# Side-chain replacements in a minibinder against a UAS domain-containing protein

The target is a UAS domain-containing protein from Mesangiospermae.

Target sequence: MGHLTRAKLEASSLDKWLLINLQSTEEFSSHMLNRDTWANEAVAQTIRSNFIFWQVYQDTGEGRKVCTYYHLVSVPAILLIDPITGQKMRGWSGMVYPDSLLEDLMPYLEKGPKEHHAAQPQKRPRKVDQETSMVRQ

Starting binder sequence: NVSEETKEMIREIIEDVFEEIGDSELFYKNYPTVYRNLLQFALKLQGSNLTEEELREELTPFADDSIAMMEEREEEIEEEEEEEEQ

Structure prediction before any mutation:
Amino acid sequence: MGHLTRAKLEASSLDKWLLINLQSTEEFSSHMLNRDTWANEAVAQTIRSNFIFWQVYQDTGEGRKVCTYYHLVSVPAILLIDPITGQKMRGWSGMVYPDSLLEDLMPYLEKGPKEHHAAQPQKRPRKVDQETSMVRQ
Amino acid sequence: NVSEETKEMIREIIEDVFEEIGDSELFYKNYPTVYRNLLQFALKLQGSNLTEEELREELTPFADDSIAMMEEREEEIEEEEEEEEQ
Repeated sequence: MGHLTRAKLEASSLDKWLLINLQSTEEFSSHMLNRDTWANEAVAQTIRSNFIFWQVYQDTGEGRKVCTYYHLVSVPAILLIDPITGQKMRGWSGMVYPDSLLEDLMPYLEKGPKEHHAAQPQKRPRKVDQETSMVRQ
Repeated sequence: NVSEETKEMIREIIEDVFEEIGDSELFYKNYPTVYRNLLQFALKLQGSNLTEEELREELTPFADDSIAMMEEREEEIEEEEEEEEQ
């Protein structure tokens, strides 16, 4: 079982969004994120309490899978992932400072992935609502 | 272009960090990459008009971070290789 799959299963079982830090040992912005953003106490506490955080390097097998699947064009990247569907809910590229990141994460602190899905409009045309509004196979 | 004074500062920073770690195998494996990273970071910081003391303060955490990141990356690669081999 790959690391991305394990991270998604953990996030899904705990009803938390998955936050991915895709980084490079050679990118200055990756090091700035580590020093200023990930080490910031408010950021660290917010992430620890509300998200599943997964770090991955761009040139590992798992990192390449993330880059390919999400069509990433630059590193570092921060991804907010719906662990149920794998959908990217939000992304950031390059350096993101603590206050900006916390502000951007705020909408996701109130509702977990399950509640978000319950509120989502259905993709296909809606019939008169009985029991057919959302049917899984 | 990085001055010879800045290069000596970088060497001192790296040597101090590895001395605190006390792991000579890690030192030999990672020194060239950490040195290259700090050279690149110093070049990027030259436009900020930092004093030499300010530059040292900026670069020191990056030496620690470079080592930590390379250890984490190596562990991830090893785990992937073990999983492929069963």

All structures and binding outcomes described here come from computational prediction rather than measurement.

## 1. F41Q/M70T

The binder is changed by F41Q/M70T, and a large impairment of binding is predicted. In the starting design, the first incumbent, F41 on helix 2 rests against target F28 and H31, while M70 on helix 3 meets target T25. The variant cannot be placed reliably. Both replacements trade hydrophobic surface for polar groups, and their effects cannot be separated.

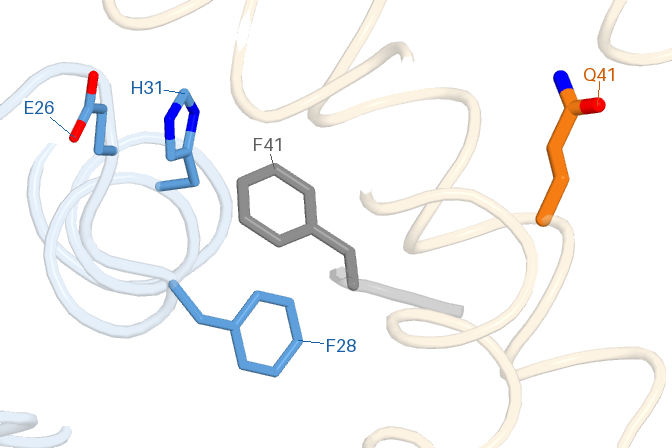
F41Q overlaid on the earlier pose near target E26, F28 and H31, with the old side chain gray, the new one orange and target residues blue. Each close-up shows one of several predicted models, with close polar atoms joined by dashes; the text follows the consensus of the predictions, so the two can differ.

## 2. R73E/E79T

With R73E/E79T, the modelled interface is far poorer than the incumbent's. R73 on helix 3 lies across target T25 and Y57 and forms a salt bridge with target D59, whereas E79 only grazes target H3. No dependable pose emerges. A carboxylate facing D59 is the likelier cause, although this step does not isolate it.

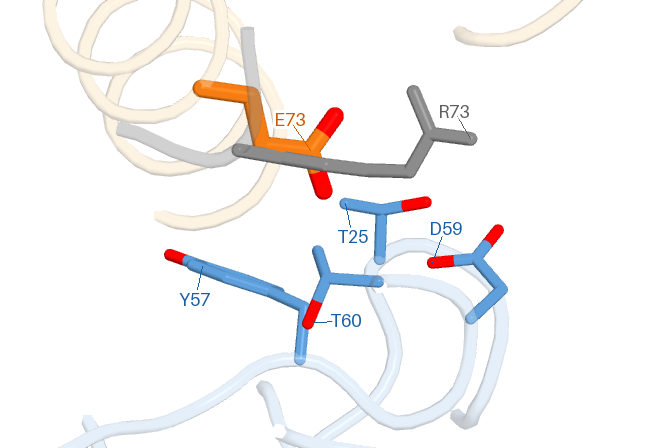
R73E overlaid on the earlier pose near target T25, Y57, D59 and T60.

## 3. F41E

F41E alone sharply lowers predicted affinity. The ring that met target F28 and H31 gives way to a charged group, and the binder's position becomes uncertain. Glutamate is costly to bury and probably cannot substitute for aromatic packing.

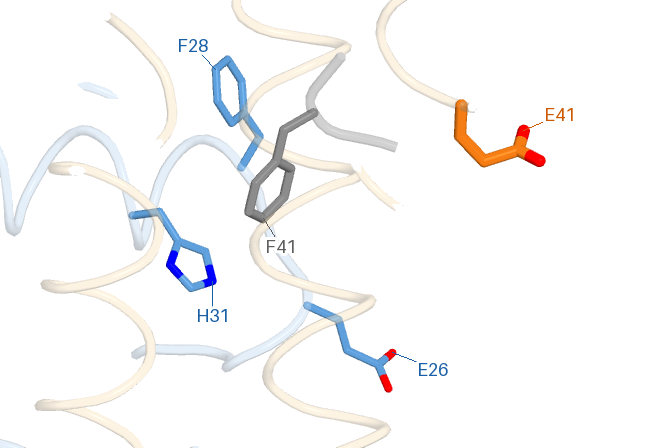
F41E overlaid on the earlier pose near target E26, F28 and H31.

## 4. E58R/E80H

The net result of E58R/E80H is much poorer predicted binding. On helix 3, the salt bridge from E58 to target R35 dwindles to a glancing contact between like charges. E80 lay against target T60 and hydrogen-bonded to the backbone of G61 and E62, while H80 merely rests on G61. Binder M69 also loses target Q23. Either replacement could be responsible.

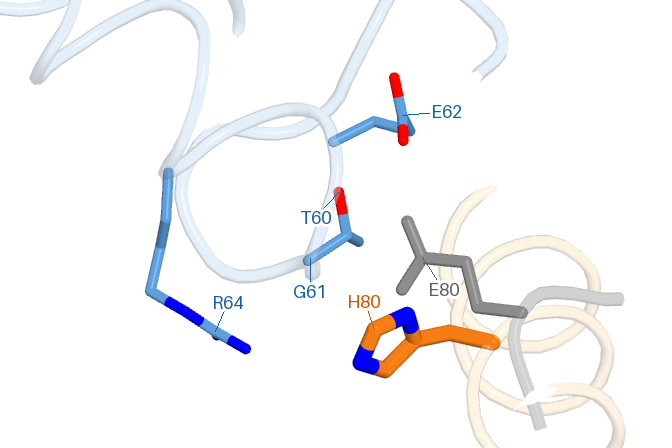
E80H near target T60, G61, E62 and R64.

## 5. D65E/I77L

D65E/I77L, when placed in the incumbent, leaves predicted binding about where it was. On helix 3, D65 hydrogen-bonds to target H31 and N34, but the longer E65 only brushes target R35. L77 settles against target T60, which I77 scarcely reached, and binder M69 loses target Q23. The gain may offset the losses, or none may matter much. Neither replacement is kept.

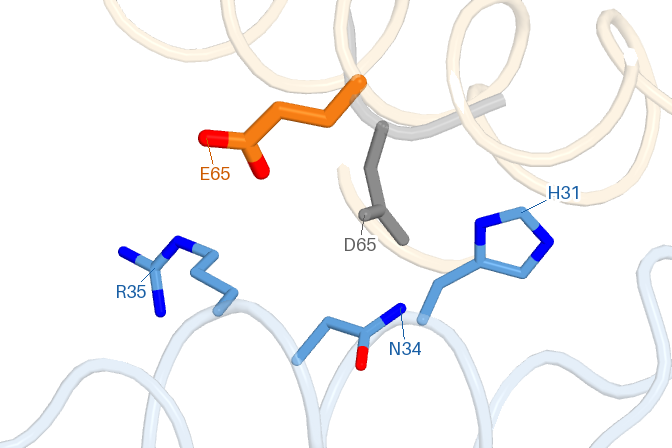
D65E near target H31, N34 and R35.

## 6. E72Y

The binder receives E72Y, and a severe loss of binding is expected. E72 on helix 3 hydrogen-bonds to Q55 and Y57 of the target and lies against the Y57 ring. With tyrosine, no trustworthy pose is found. A bulky, neutral ring probably cannot reproduce the carboxylate's hydrogen-bond geometry.

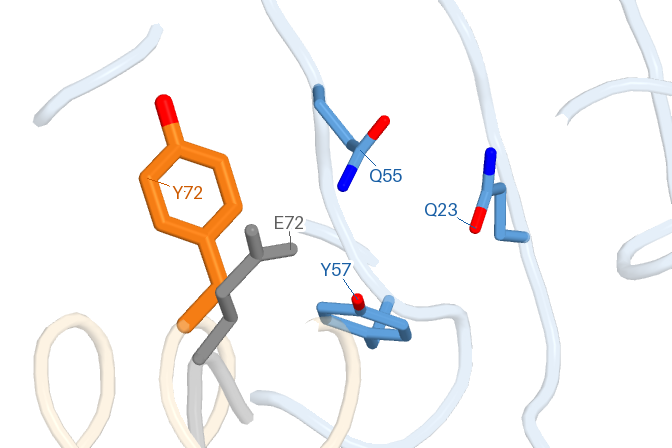
E72Y near target Q23, Q55 and Y57.

## 7. M69V/M70H

The predicted interface of M69V/M70H falls far below the incumbent's. M69 on helix 3 reaches among target Q23, T25, H31 and Y57, with an additional backbone hydrogen bond to Y57. The variant has no well-defined placement. Short, branched valine may leave this site underfilled, though the polar histidine replacing M70 beside target T25 could also contribute.

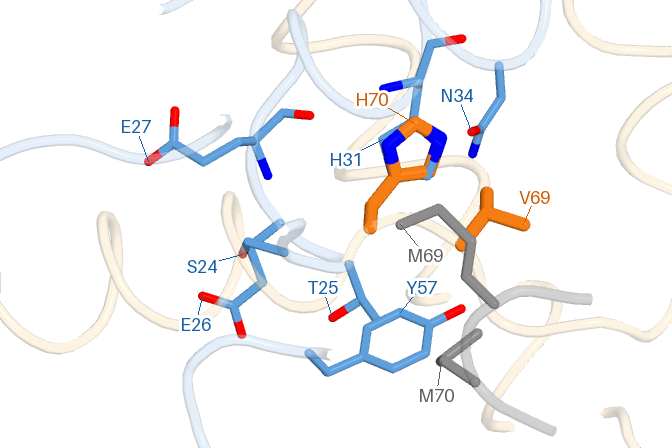
M69V/M70H overlaid on the earlier pose near target T25, H31, N34 and Y57.

## 8. F41Q/R73K

F41Q/R73K greatly lowers expected affinity, and the complex cannot be modelled with confidence. Glutamine again removes the ring beside target F28 and H31. Lysine retains the charge that pairs with target D59 but lacks arginine's flat guanidinium group. Since both glutamine variants carry a second replacement, lysine's own effect remains unknown.

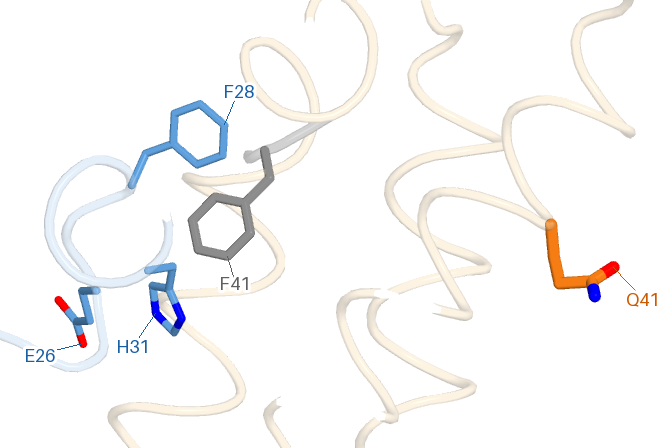
F41Q overlaid on the earlier pose near target E26, F28 and H31.

## 9. E80Q

On balance, E80Q leaves predicted binding essentially unaffected. Q80 preserves the hydrogen bonds to the backbone of target G61 and E62, adds one to T60 and rests against E62. Binder E76 gains contacts with target V56 and Y57, and I77 with target T60, without evident benefit. Position 80 therefore seems not to need a charge. The incumbent retains E80.

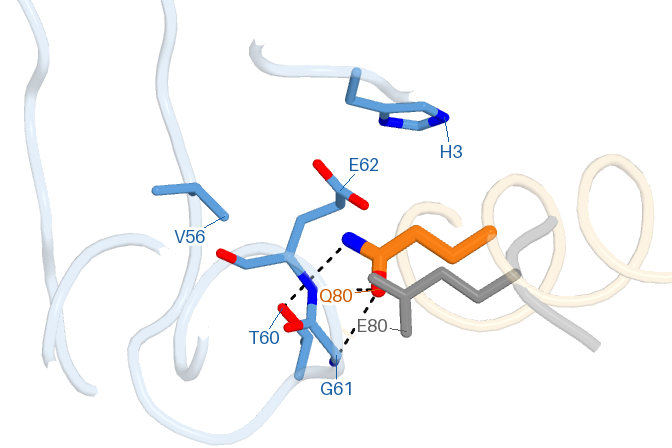
E80Q near target V56, T60, G61 and E62.

## 10. L45F/E76P

Introduced into the incumbent, L45F/E76P shifts predicted binding very unfavorably. L45 on helix 2 contacts target F28, while E76 on helix 3 skims target V56, Y57 and T60. The variant's pose is unresolved. Proline lacks the amide hydrogen a helix requires and may distort helix 3, but phenylalanine could also crowd F28.

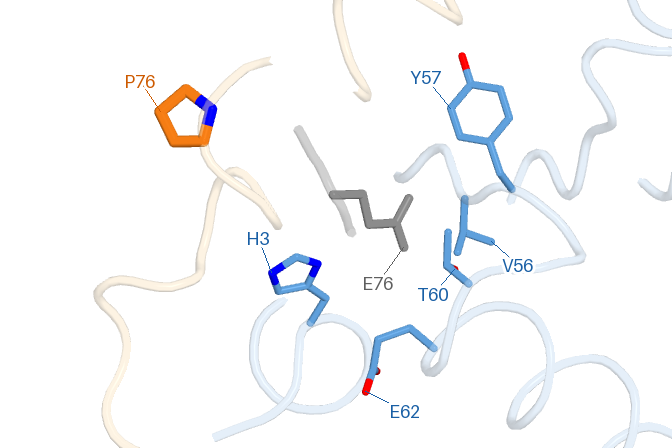
E76P overlaid on the earlier pose near target V56, Y57, T60 and E62.

## 11. R73F

The binder is altered by R73F, and a major predicted impairment follows. No reliable pose remains. Phenylalanine could in principle cover target T25 and Y57, but it cannot form the salt bridge with target D59. Consistent with step 2, the site appears to favor a long, positively charged side chain.

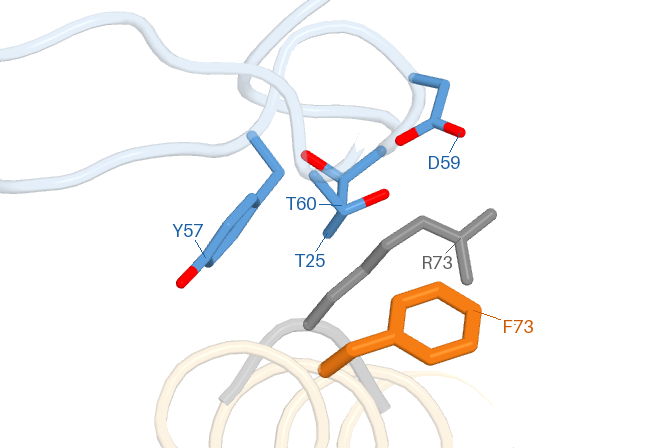
R73F overlaid on the earlier pose near target T25, Y57, D59 and T60.

## 12. F41I

With F41I, the interface is expected to be much worse than the incumbent's. I41 still meets target F28 but no longer reaches target H31. Hydrophobicity alone thus seems insufficient, and all the variants at this position point to a need for the ring's size and shape.

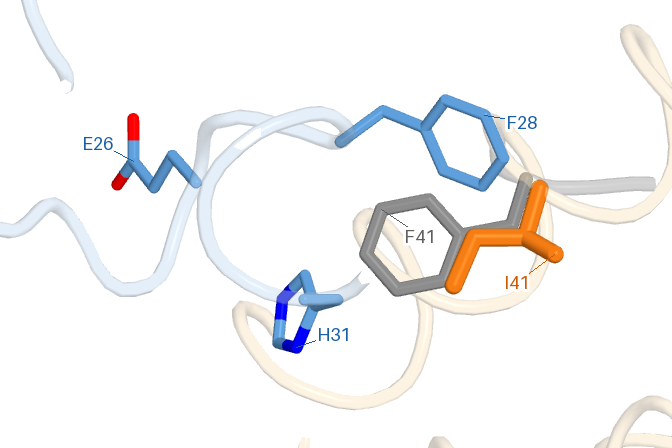
F41I near target E26, F28 and H31.

## 13. T33V

T33V raises predicted affinity, and the variant becomes the incumbent. T33 on helix 2 has no persistent target contact, whereas V33 lies against target E26 in a loop. Exchanging a hydroxyl for a methyl group plausibly suits the aliphatic part of that glutamate. The gain comes even though binder R36 loses its salt bridge to E26.

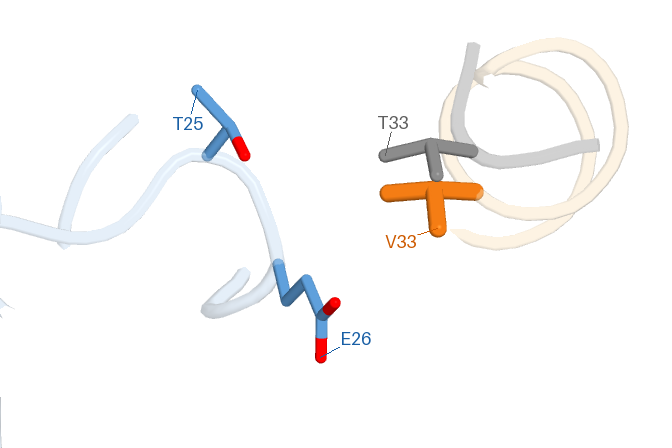
T33V near target T25 and E26, with the old binder overlaid on the new pose.

## 14. M70I/E76I

The overall result of M70I/E76I is improved predicted binding, and both replacements are carried forward. I70 maintains the contact with target T25. E76, which in the incumbent rests on target Y57, becomes an isoleucine covering both Y57 and T60. Binder N37 loses its hydrogen bond to the backbone of target T25. Broader nonpolar coverage may explain the gain, but neither replacement is tested alone.

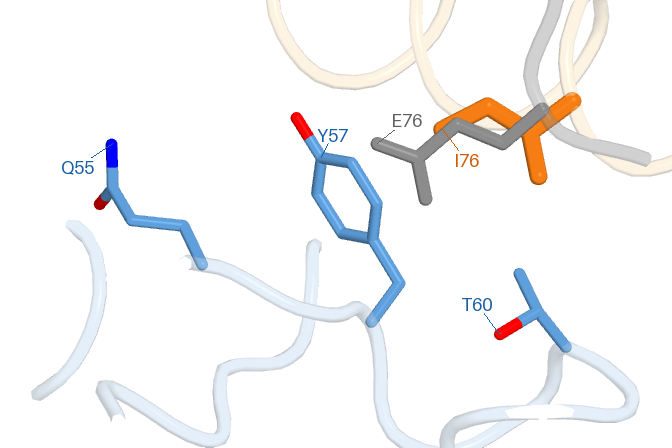
E76I near target Q55, Y57 and T60.

## 15. S48R/E78R

S48R/E78R, when added to the incumbent, shifts expected binding strongly downward. Neither S48 on helix 2 nor E78 on helix 3 touches the target consistently, yet the variant cannot be positioned reliably. The contacts do not explain this result.

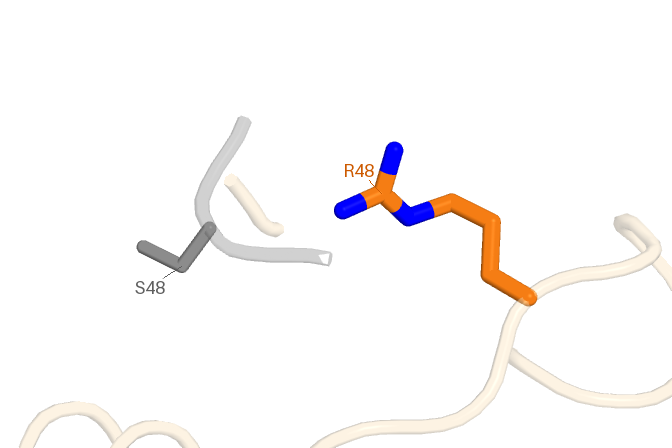
S48R overlaid on the earlier pose, with no target residue close enough to draw.

## 16. N37E/Q40L

The binder is changed by N37E/Q40L, with a large predicted impairment. In the incumbent, both helix 2 residues contact target F28, and N37 hydrogen-bonds to the backbone of target E26. The variant yields no credible pose. A new negative charge near target E26 and E27 may be repelled, although Q40L could share the responsibility.

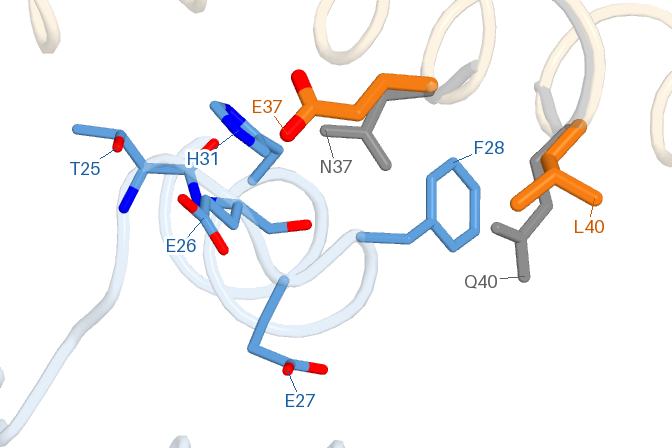
N37E/Q40L overlaid on the earlier pose near target T25, E26, E27, F28 and H31.

## 17. E72W

The computed interface of E72W is far inferior to the incumbent's. W72 still lies against target Y57 but loses the hydrogen bond to it. Binder N37 meanwhile leaves target F28 and gains hydrogen bonds to target H31 and the T25 backbone. As in step 6, an aromatic ring seems a poor substitute for this carboxylate.

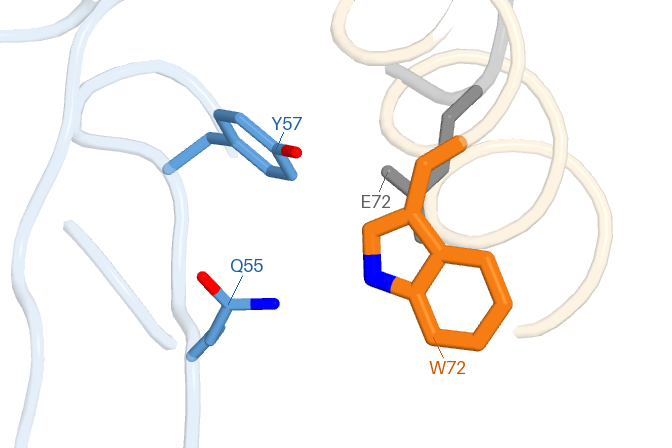
E72W near target Q55 and Y57.

## 18. F18M/N37L

F18M/N37L raises predicted affinity, and both replacements are kept. L37 gives up the hydrogen bond to the backbone of target E26 and lies against both F28 and H31 on the target helix. Binder K44 gains contact with target F28, and I77 with target T60. Position 18, on helix 1, has no lasting target contact in either form. Leucine's nonpolar packing is the more direct explanation, but an indirect effect of M18 cannot be excluded.

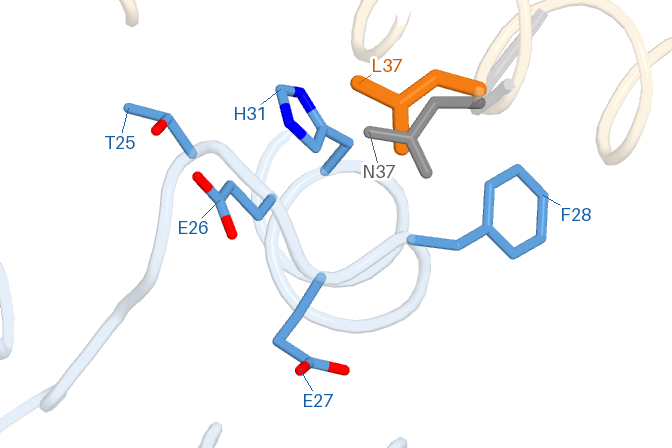
N37L near target T25, E26, E27, F28 and H31.

## The final design and what the target favors

The best design overall carries F18M/T33V/N37L/M70I/E76I. Its interface is modelled with confidence, and it is predicted to bind far better than the starting design.

Final binder sequence: NVSEETKEMIREIIEDVMEEIGDSELFYKNYPVVYRLLLQFALKLQGSNLTEEELREELTPFADDSIAMIEEREEIIEEEEEEEEQ

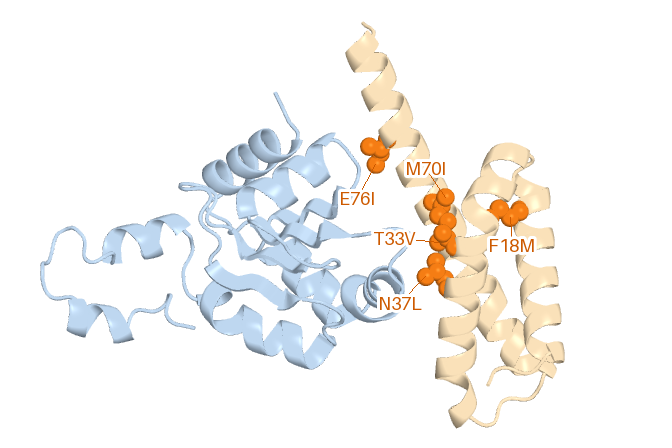
The final complex, with the target pale blue, the binder pale orange and the side chains that differ from the start as orange spheres.

The predictions favor largely nonpolar coverage of target F28 and H31. Binder F41, L37 and F62 supply it, flanked by Q40 and K44, with V33 against target E26. Position 41 appears to need its aromatic ring, while the evidence for leucine at 37 comes from a paired replacement.

Around target T25, Y57 and T60, they favor a long, flexible methionine at binder position 69 and isoleucines at 70 and 76, though these too are tested only in pairs. Two charged residues appear important here: binder E72, which hydrogen-bonds to target Y57, and R73, which pairs with target D59. At position 80, either glutamate or glutamine serves the backbone near target G61.

The predictions disfavor glutamate or isoleucine at binder position 41, large aromatics at 72 and phenylalanine at 73. Less certainly, they argue against acidic residues at 37 or 73, arginine at 58, proline at 76 and the pair of arginines at 48 and 78.